# Minibinder mutations against SecB

The starting design is an 85-residue minibinder that lies against an exposed strand and a neighbouring helix of its target, the preprotein translocase subunit SecB from a Chloroflexota bacterium. All complexes here are modelled, and the binding outcomes drawn from them are predictions, not measurements.

Target: MAQKLRLREAGPAVLDLRRFWIERLEYQEDEELPVDLPEPAVRVSRPEILESDADDYFVTLRLRVAQGEARAIDLTIVGVFRLQSGGESQARLLRMLEYNGSAILFSAARGMIESVTGVSGFGRMGVPSIDLAELIER

Starting design: VKTMRLVLERLPRGRARITLELSGATREQKERFVALFAGADELDVRVEPKPDGLAVTIVAEYEKYDESNFNLVRAIKAEVKRARQ

Predicted complex (target, then binder):
């Protein structure tokens, strides 16, 4: 008999996303959107990290997803993260923001992009998975 | 409606700006798009006529419309789809 998925109470994480928002979204489309669109091409910025007061960090990520010249969406997303660990080094916590913070924001951005493009009737633009670690190390 | 460009951007002091640029729009279509934003007392809507289209700028409360700014973008796209029928 297959095991059932069980809900379990989760504990707090070291990296806490307090809030996020769209800083800017730009969407373009042409009526000539073909039914057989090319695969989406993704470009992502390096994360920008700004420290504010009291262990709050602003992480900004920009993404552009395009299917040829038929349509494109350009999104800048900002997240406010709080570091809740008392035992980790500052350098390790900042690397967690860079890698884990970016992954969290990219996942949120994927949902937003797919939601906006899903209204079009020509199909949702599926945002491909990317290698964020490789992008950050570049 | 032939082409569409839609921009949502956050402004200072809890506001947002939505910019819509359309080409290949008839006068009737332009009027329907303007009406899409009419009736909200707190919206600041500006319309700029173009030779074969229109530009609309809307300023709204960002905090009040944080998640619903996204829904407003989706509503605009749905109306563009209807206008093309």
């Amino acid at each position: 008999m297959a095991q059932k998925l069980r809900l379990r109470e989760a504990g707090p994480a070291v990296l806490d996303l307090r809030r996020f928002w769209i800083e800017r979204l730009e969407y373009q489309e042409d009526e000539e959107l073909p039914v057989d669109l090319p695969e989406p091409a993704v470009r992502v910025s390096r994360p920008e990290i700004l420290e504010s007061d009291a262990d709050d960090y602003f992480v900004t990520l920009r993404l552009r997803v395009a299917q040829g010249e038929a349509r494109a969406i350009d999104l800048t997303i900002v997240g406010v993260f709080r570091l809740q660990s008392g035992g980790e080094s500052q350098a390790r916590l900042l690397r967690m923001l860079e890698y884990n913070g970016s992954a969290i924001l990219f996942s949120a951005a994927r949902g937003m992009i797919e939601s906006v493009t899903g209204v079009s009737g020509f199909g949702r633009m599926g945002v491909p998975s990317i290698d964020l670690a490789e992008l950050i190390e570049r | 409606v032939k082409t569409m460009r839609l921009v949502l951007e956050r402004l200072p002091r809890g506001r947002a700006r939505i910019t819509l640029e359309l080409s290949g729009a008839t006068r009737e279509q332009k009027e329907r798009f303007v009406a899409l934003f009419a009736g909200a007392d707190e919206l600041d809507v500006r319309v700029e006529p173009k030779p074969d289209g229109l530009a609309v700028t809307i300023v709204a409360e960002y905090e009040k419309y944080d998640e619903s700014n996204f829904n407003l973008v989706r509503a605009i796209k749905a109306e563009v789809k209807r206008a093309r029928q």

The binder's first strand pairs with the target's, its Lys2, Met4, Leu6, Leu8 and Arg10 making backbone hydrogen bonds to target Glu31, Glu29, Tyr27, Leu25 and Glu23 respectively. Its second helix rests Phe70, Val73, Arg74 and Lys77 against target Val116. Each candidate is compared with the reference, the best design so far.

## E9D

The complex bearing E9D is likely looser than with the reference. Like glutamate, the shorter aspartate on the binder's first strand packs and forms a salt bridge with target Arg24. Binder Thr3 loses contact with target Asp30, but the cause of the decline is unclear.

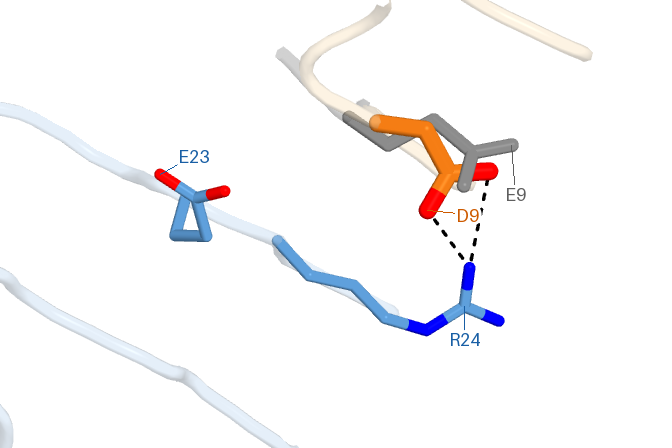
E9D near target Glu23 and Arg24, with the old side chain gray, the new orange and target residues blue. These views use one predicted model apiece and draw its polar contacts as dashes; the text counts only contacts that most of the models share.

## Y62F

It would seem that Y62F leaves predicted affinity much higher. On the binder's fourth strand, Tyr62 only grazes target Trp21 and Ile22, and phenylalanine makes no lasting target contact. Binder Lys2 and Val7 gain packing on target Glu31 and Arg24, while Glu9 loses its salt bridge and Phe70 leaves target Val116. Removing the hydroxyl may help indirectly, through the binder's own packing. This candidate becomes the reference.

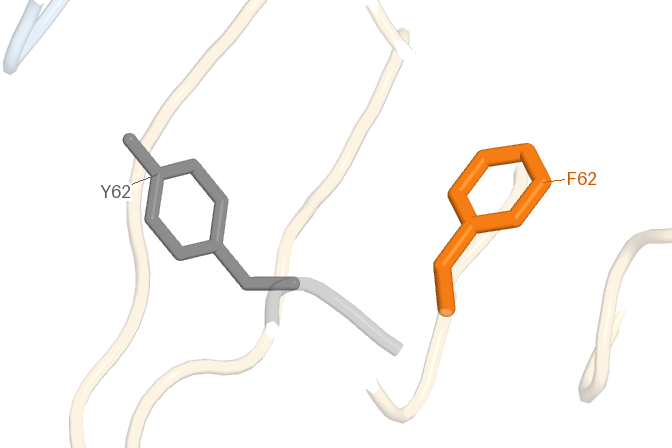
Y62F, with the old binder overlaid on the new pose and no target residue close enough to draw.

## E9Q

Following E9Q, predicted binding is essentially unaltered. Glutamine packs on target Arg24 just as binder Glu9 does. With the salt bridge already absent from the reference, the charge appears dispensable.

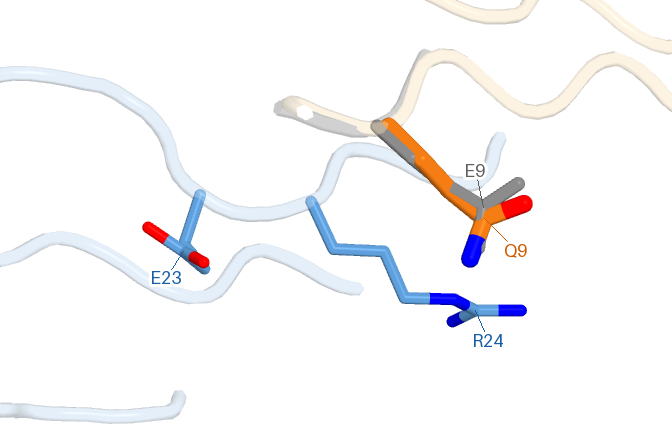
E9Q near target Glu23 and Arg24.

## F70Y

Binding under F70Y is predicted to be preserved. On the binder's second helix, tyrosine keeps phenylalanine's packing on target Ile22 and Met112 and adds a hydrogen bond to the Ile22 backbone. That bond may only repay the cost of taking the hydroxyl out of water.

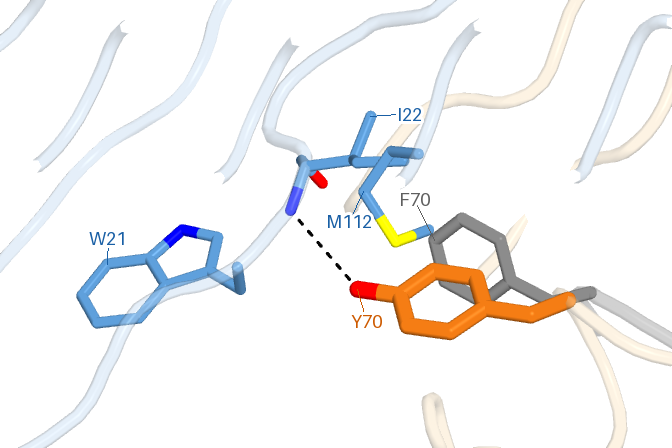
F70Y near target Trp21, Ile22 and Met112.

## M4F

The complex bearing M4F is likely no tighter or looser than with the reference. Phenylalanine reproduces binder Met4's packing on target Tyr27 and Glu29 and its backbone bond to Glu29, so either large hydrophobic residue seems to serve.

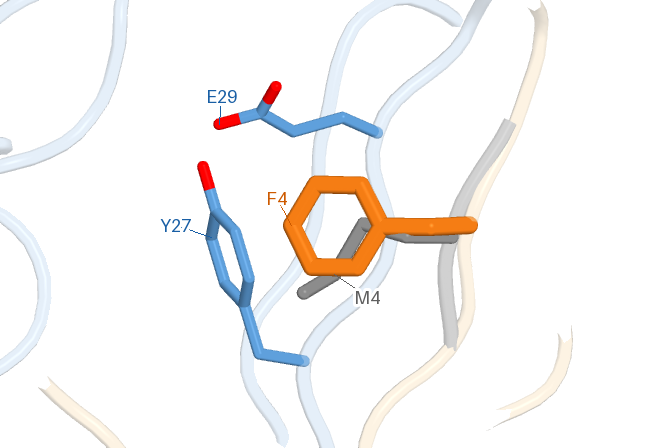
M4F near target Tyr27 and Glu29.

## L6R

It would seem that L6R leaves predicted affinity much lower. Binder Leu6 makes a backbone bond to target Tyr27 midway along the paired strands, whereas the arginine candidate has no reliable modelled placement. No new contacts can be read, but a charge may be hard to accommodate in this sheltered position.

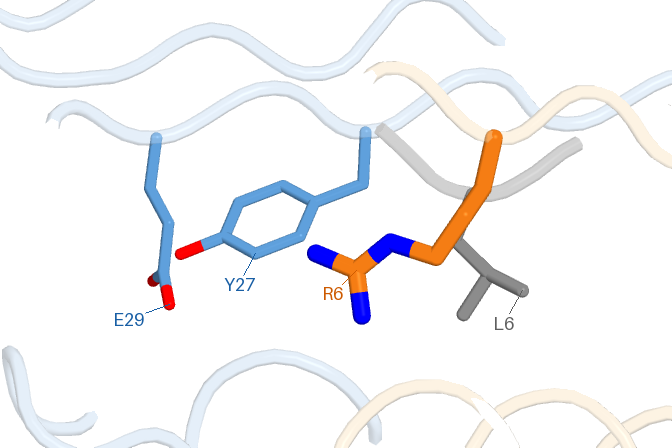
L6R near target Tyr27 and Glu29.

## R10Q

Following R10Q, predicted binding is reduced. Binder Arg10 packs on target Trp21 and Glu23, despite lying near the like-charged Arg19. Glutamine keeps the Glu23 contacts but trades packing on Trp21 for a hydrogen bond. Arginine's long, flat-ended side chain probably suits the indole ring better.

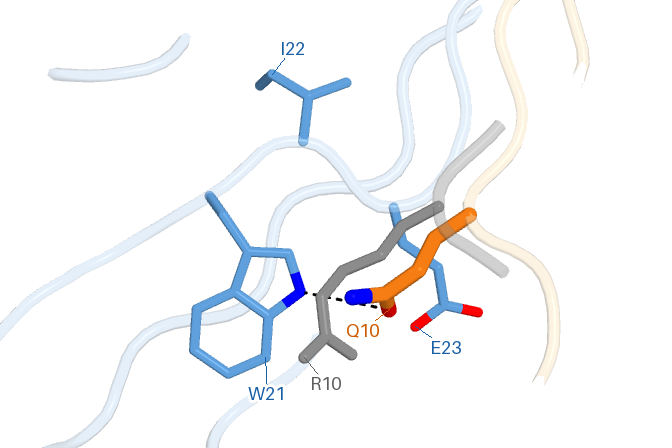
R10Q near target Trp21, Ile22 and Glu23.

## K2Y

Binding under K2Y is predicted to be severely impaired. Tyrosine retains binder Lys2's backbone bond to target Glu31 but not its packing there. Binder Val7 also leaves target Arg24, although Glu9 regains its salt bridge. A flexible, positive side chain plausibly fits this acidic end of the target strand better.

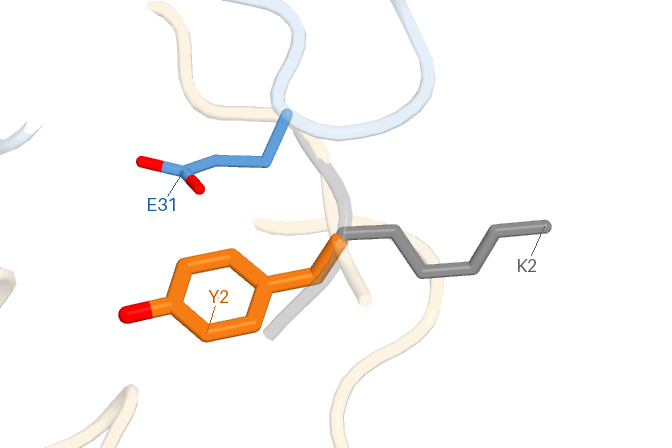
K2Y near target Glu31.

## F70Q

The complex bearing F70Q is likely far looser than with the reference. Where binder Phe70 packs on target Ile22 and Met112, glutamine merely brushes Met112. The binder shifts, losing packing at Lys2 and Glu9 and the hydrogen bond from its Tyr65 to the target's Ile22 backbone. Since tyrosine is tolerated at position 70, the ring appears to anchor the helix.

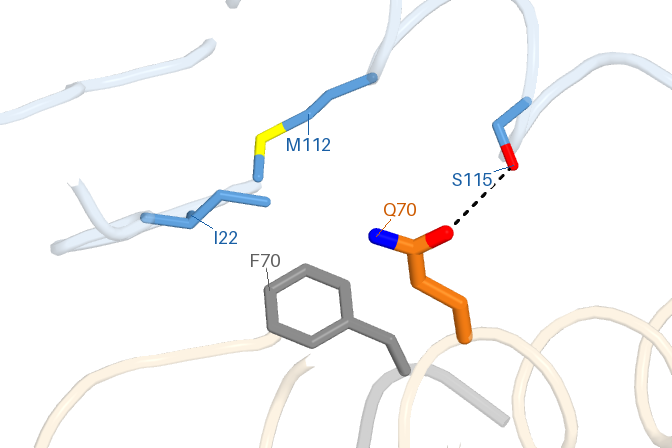
F70Q near target Ile22, Met112 and Ser115.

## Y65E

It would seem that Y65E leaves predicted affinity lower. Tyr65, in a binder loop, hydrogen-bonds to the backbone of target Ile22, while glutamate gives up that bond and only skims target Arg19. Added packing by binder Phe70 and Lys81 around the target helix apparently fails to compensate.

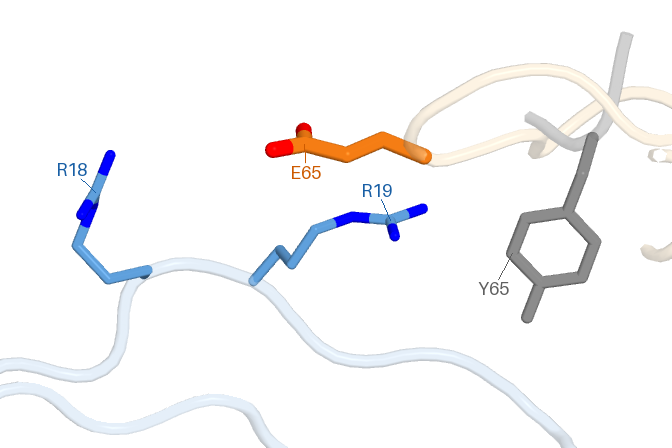
Y65E near target Arg18 and Arg19, with the old binder overlaid on the new pose.

## V73M

Following V73M, predicted binding is about the same. On the binder's second helix, valine packs on target Val116, whereas the longer methionine reaches target Leu25 instead. This looks like an even exchange of hydrophobic contacts.

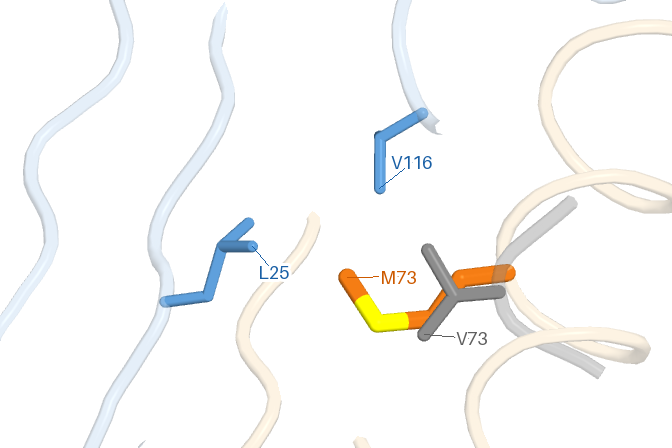
V73M near target Leu25 and Val116.

## Y65R

Binding under Y65R is predicted to be impaired. Arginine loses binder Tyr65's bond to the target's Ile22 backbone and finds no stable partner. As with glutamate, binder Val7 also leaves target Arg24. Both charges fare worse, suggesting that tyrosine's ring and hydroxyl are what count.

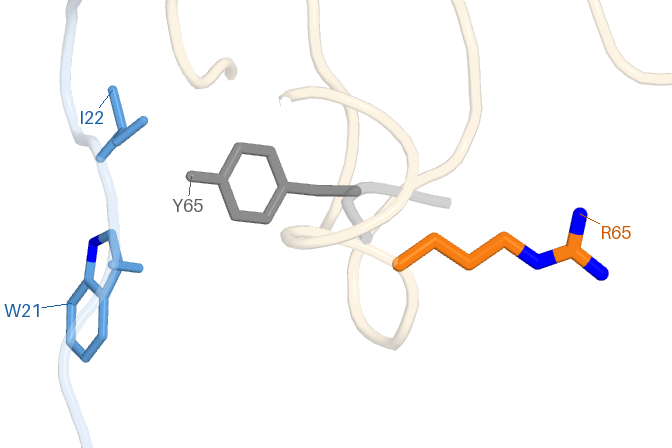
Y65R near target Trp21 and Ile22.

## R84E

The complex bearing R84E is likely about as tight as with the reference. At the end of the binder's second helix, a salt bridge to target Glu29 becomes a close approach of like charges. Water may screen this peripheral pair, or new packing by binder Leu8, Phe70 and Arg74 may offset it.

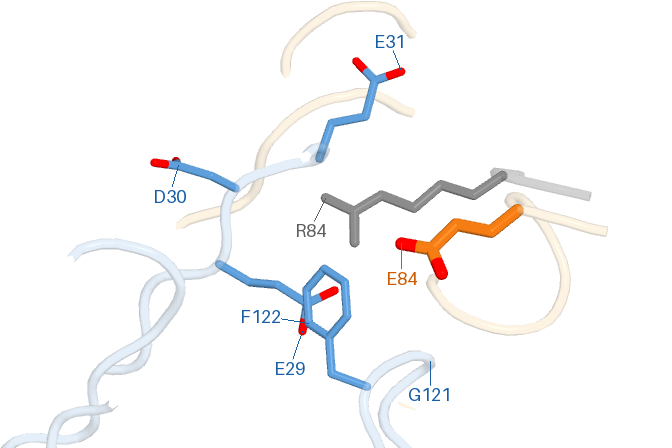
R84E near target Glu29, Asp30, Glu31, Gly121 and Phe122.

## L8T

It would seem that L8T leaves predicted affinity far lower. Threonine keeps binder Leu8's backbone bond to target Leu25, but binder Lys2 and Val7 lose their packing and Tyr65 its hydrogen bond. These scattered losses suggest that leucine's nonpolar bulk supports the fit as a whole.

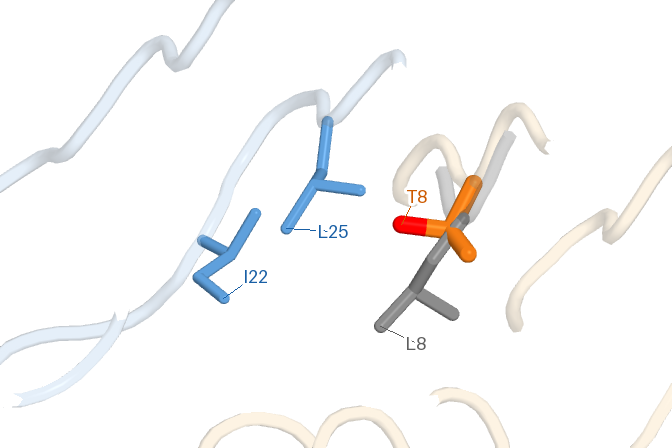
L8T near target Ile22 and Leu25.

## T3F

Following T3F, predicted binding is effectively unchanged. Binder Thr3 lightly touches target Glu29, Asp30 and Glu31, while phenylalanine packs on target Gln28. A ring probably gains little against this polar surface.

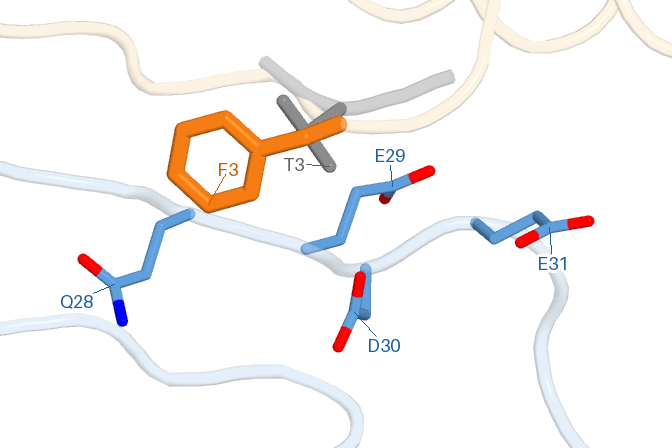
T3F near target Gln28, Glu29, Asp30 and Glu31.

## K77L

Binding under K77L is predicted to be improved. Binder Lys77 packs on target Tyr27, Val116 and Val119, with a hydrogen bond to Tyr27 and a salt bridge to Glu29. Leucine drops both polar links and packs on Tyr27, Val116 and Ser120, and binder Lys81 also reaches Ser120. This largely nonpolar patch seems to prefer a hydrocarbon to a partly buried charge. The candidate becomes the reference, carrying Y62F and K77L.

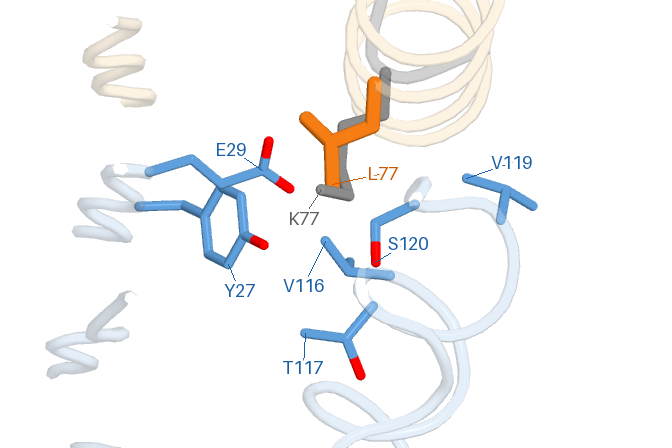
K77L near target Tyr27, Glu29, Val116, Thr117, Val119 and Ser120.

## L6Y

The complex bearing L6Y is likely no different in tightness from the reference. Tyrosine keeps binder Leu6's backbone bond to target Tyr27 and adds packing on Leu25 and Tyr27, but binder Leu77 leaves target Val116, perhaps cancelling the gain. Bulk is tolerated, which points to charge as arginine's problem here.

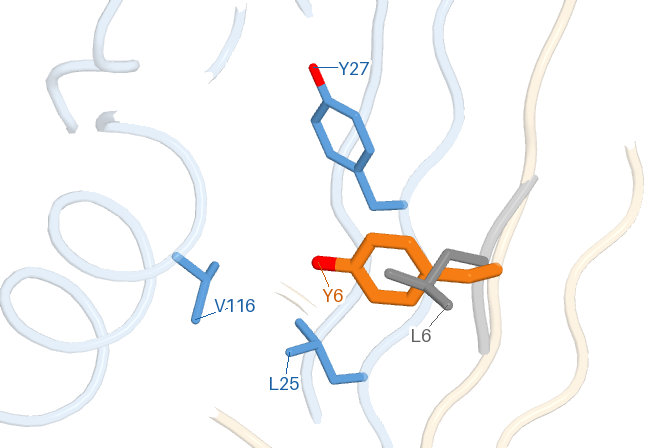
L6Y near target Leu25, Tyr27 and Val116.

## The resulting design and the target's preferences

The best design carries Y62F and K77L, and is predicted to bind far better than the start, with a confidently modelled interface.

Final design: VKTMRLVLERLPRGRARITLELSGATREQKERFVALFAGADELDVRVEPKPDGLAVTIVAEFEKYDESNFNLVRAILAEVKRARQ

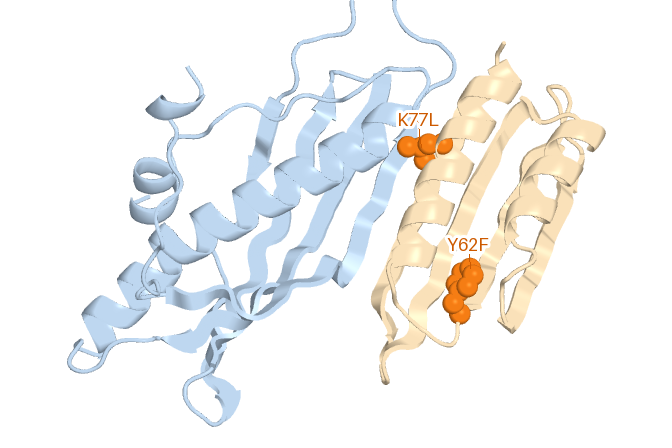
The final complex, with the target pale blue, the binder pale orange and the mutated side chains as orange spheres.

The predictions favor a binder strand paired with the target from Glu23 to Glu31, backed by a helix covering target Ile22, Tyr27, Met112 and Val116. Along the binder strand, they favor large uncharged residues at positions 4 and 6, leucine at 8, and Lys2 and Arg10 at the ends. On the helix, they favor an aromatic ring at 70, a hydrophobic residue at 73 and leucine at 77. Binder Tyr65 ties the loop to the target backbone, and phenylalanine is preferred at 62 despite lacking steady target contact.

Binder positions 3 and 84 tolerate the changes tried, and salt bridges to target Glu29 appear expendable. The models argue against arginine at binder position 6, either charge at 65, threonine at 8, glutamine at 10 or 70, tyrosine at 2 and, at least in the starting design, aspartate at 9.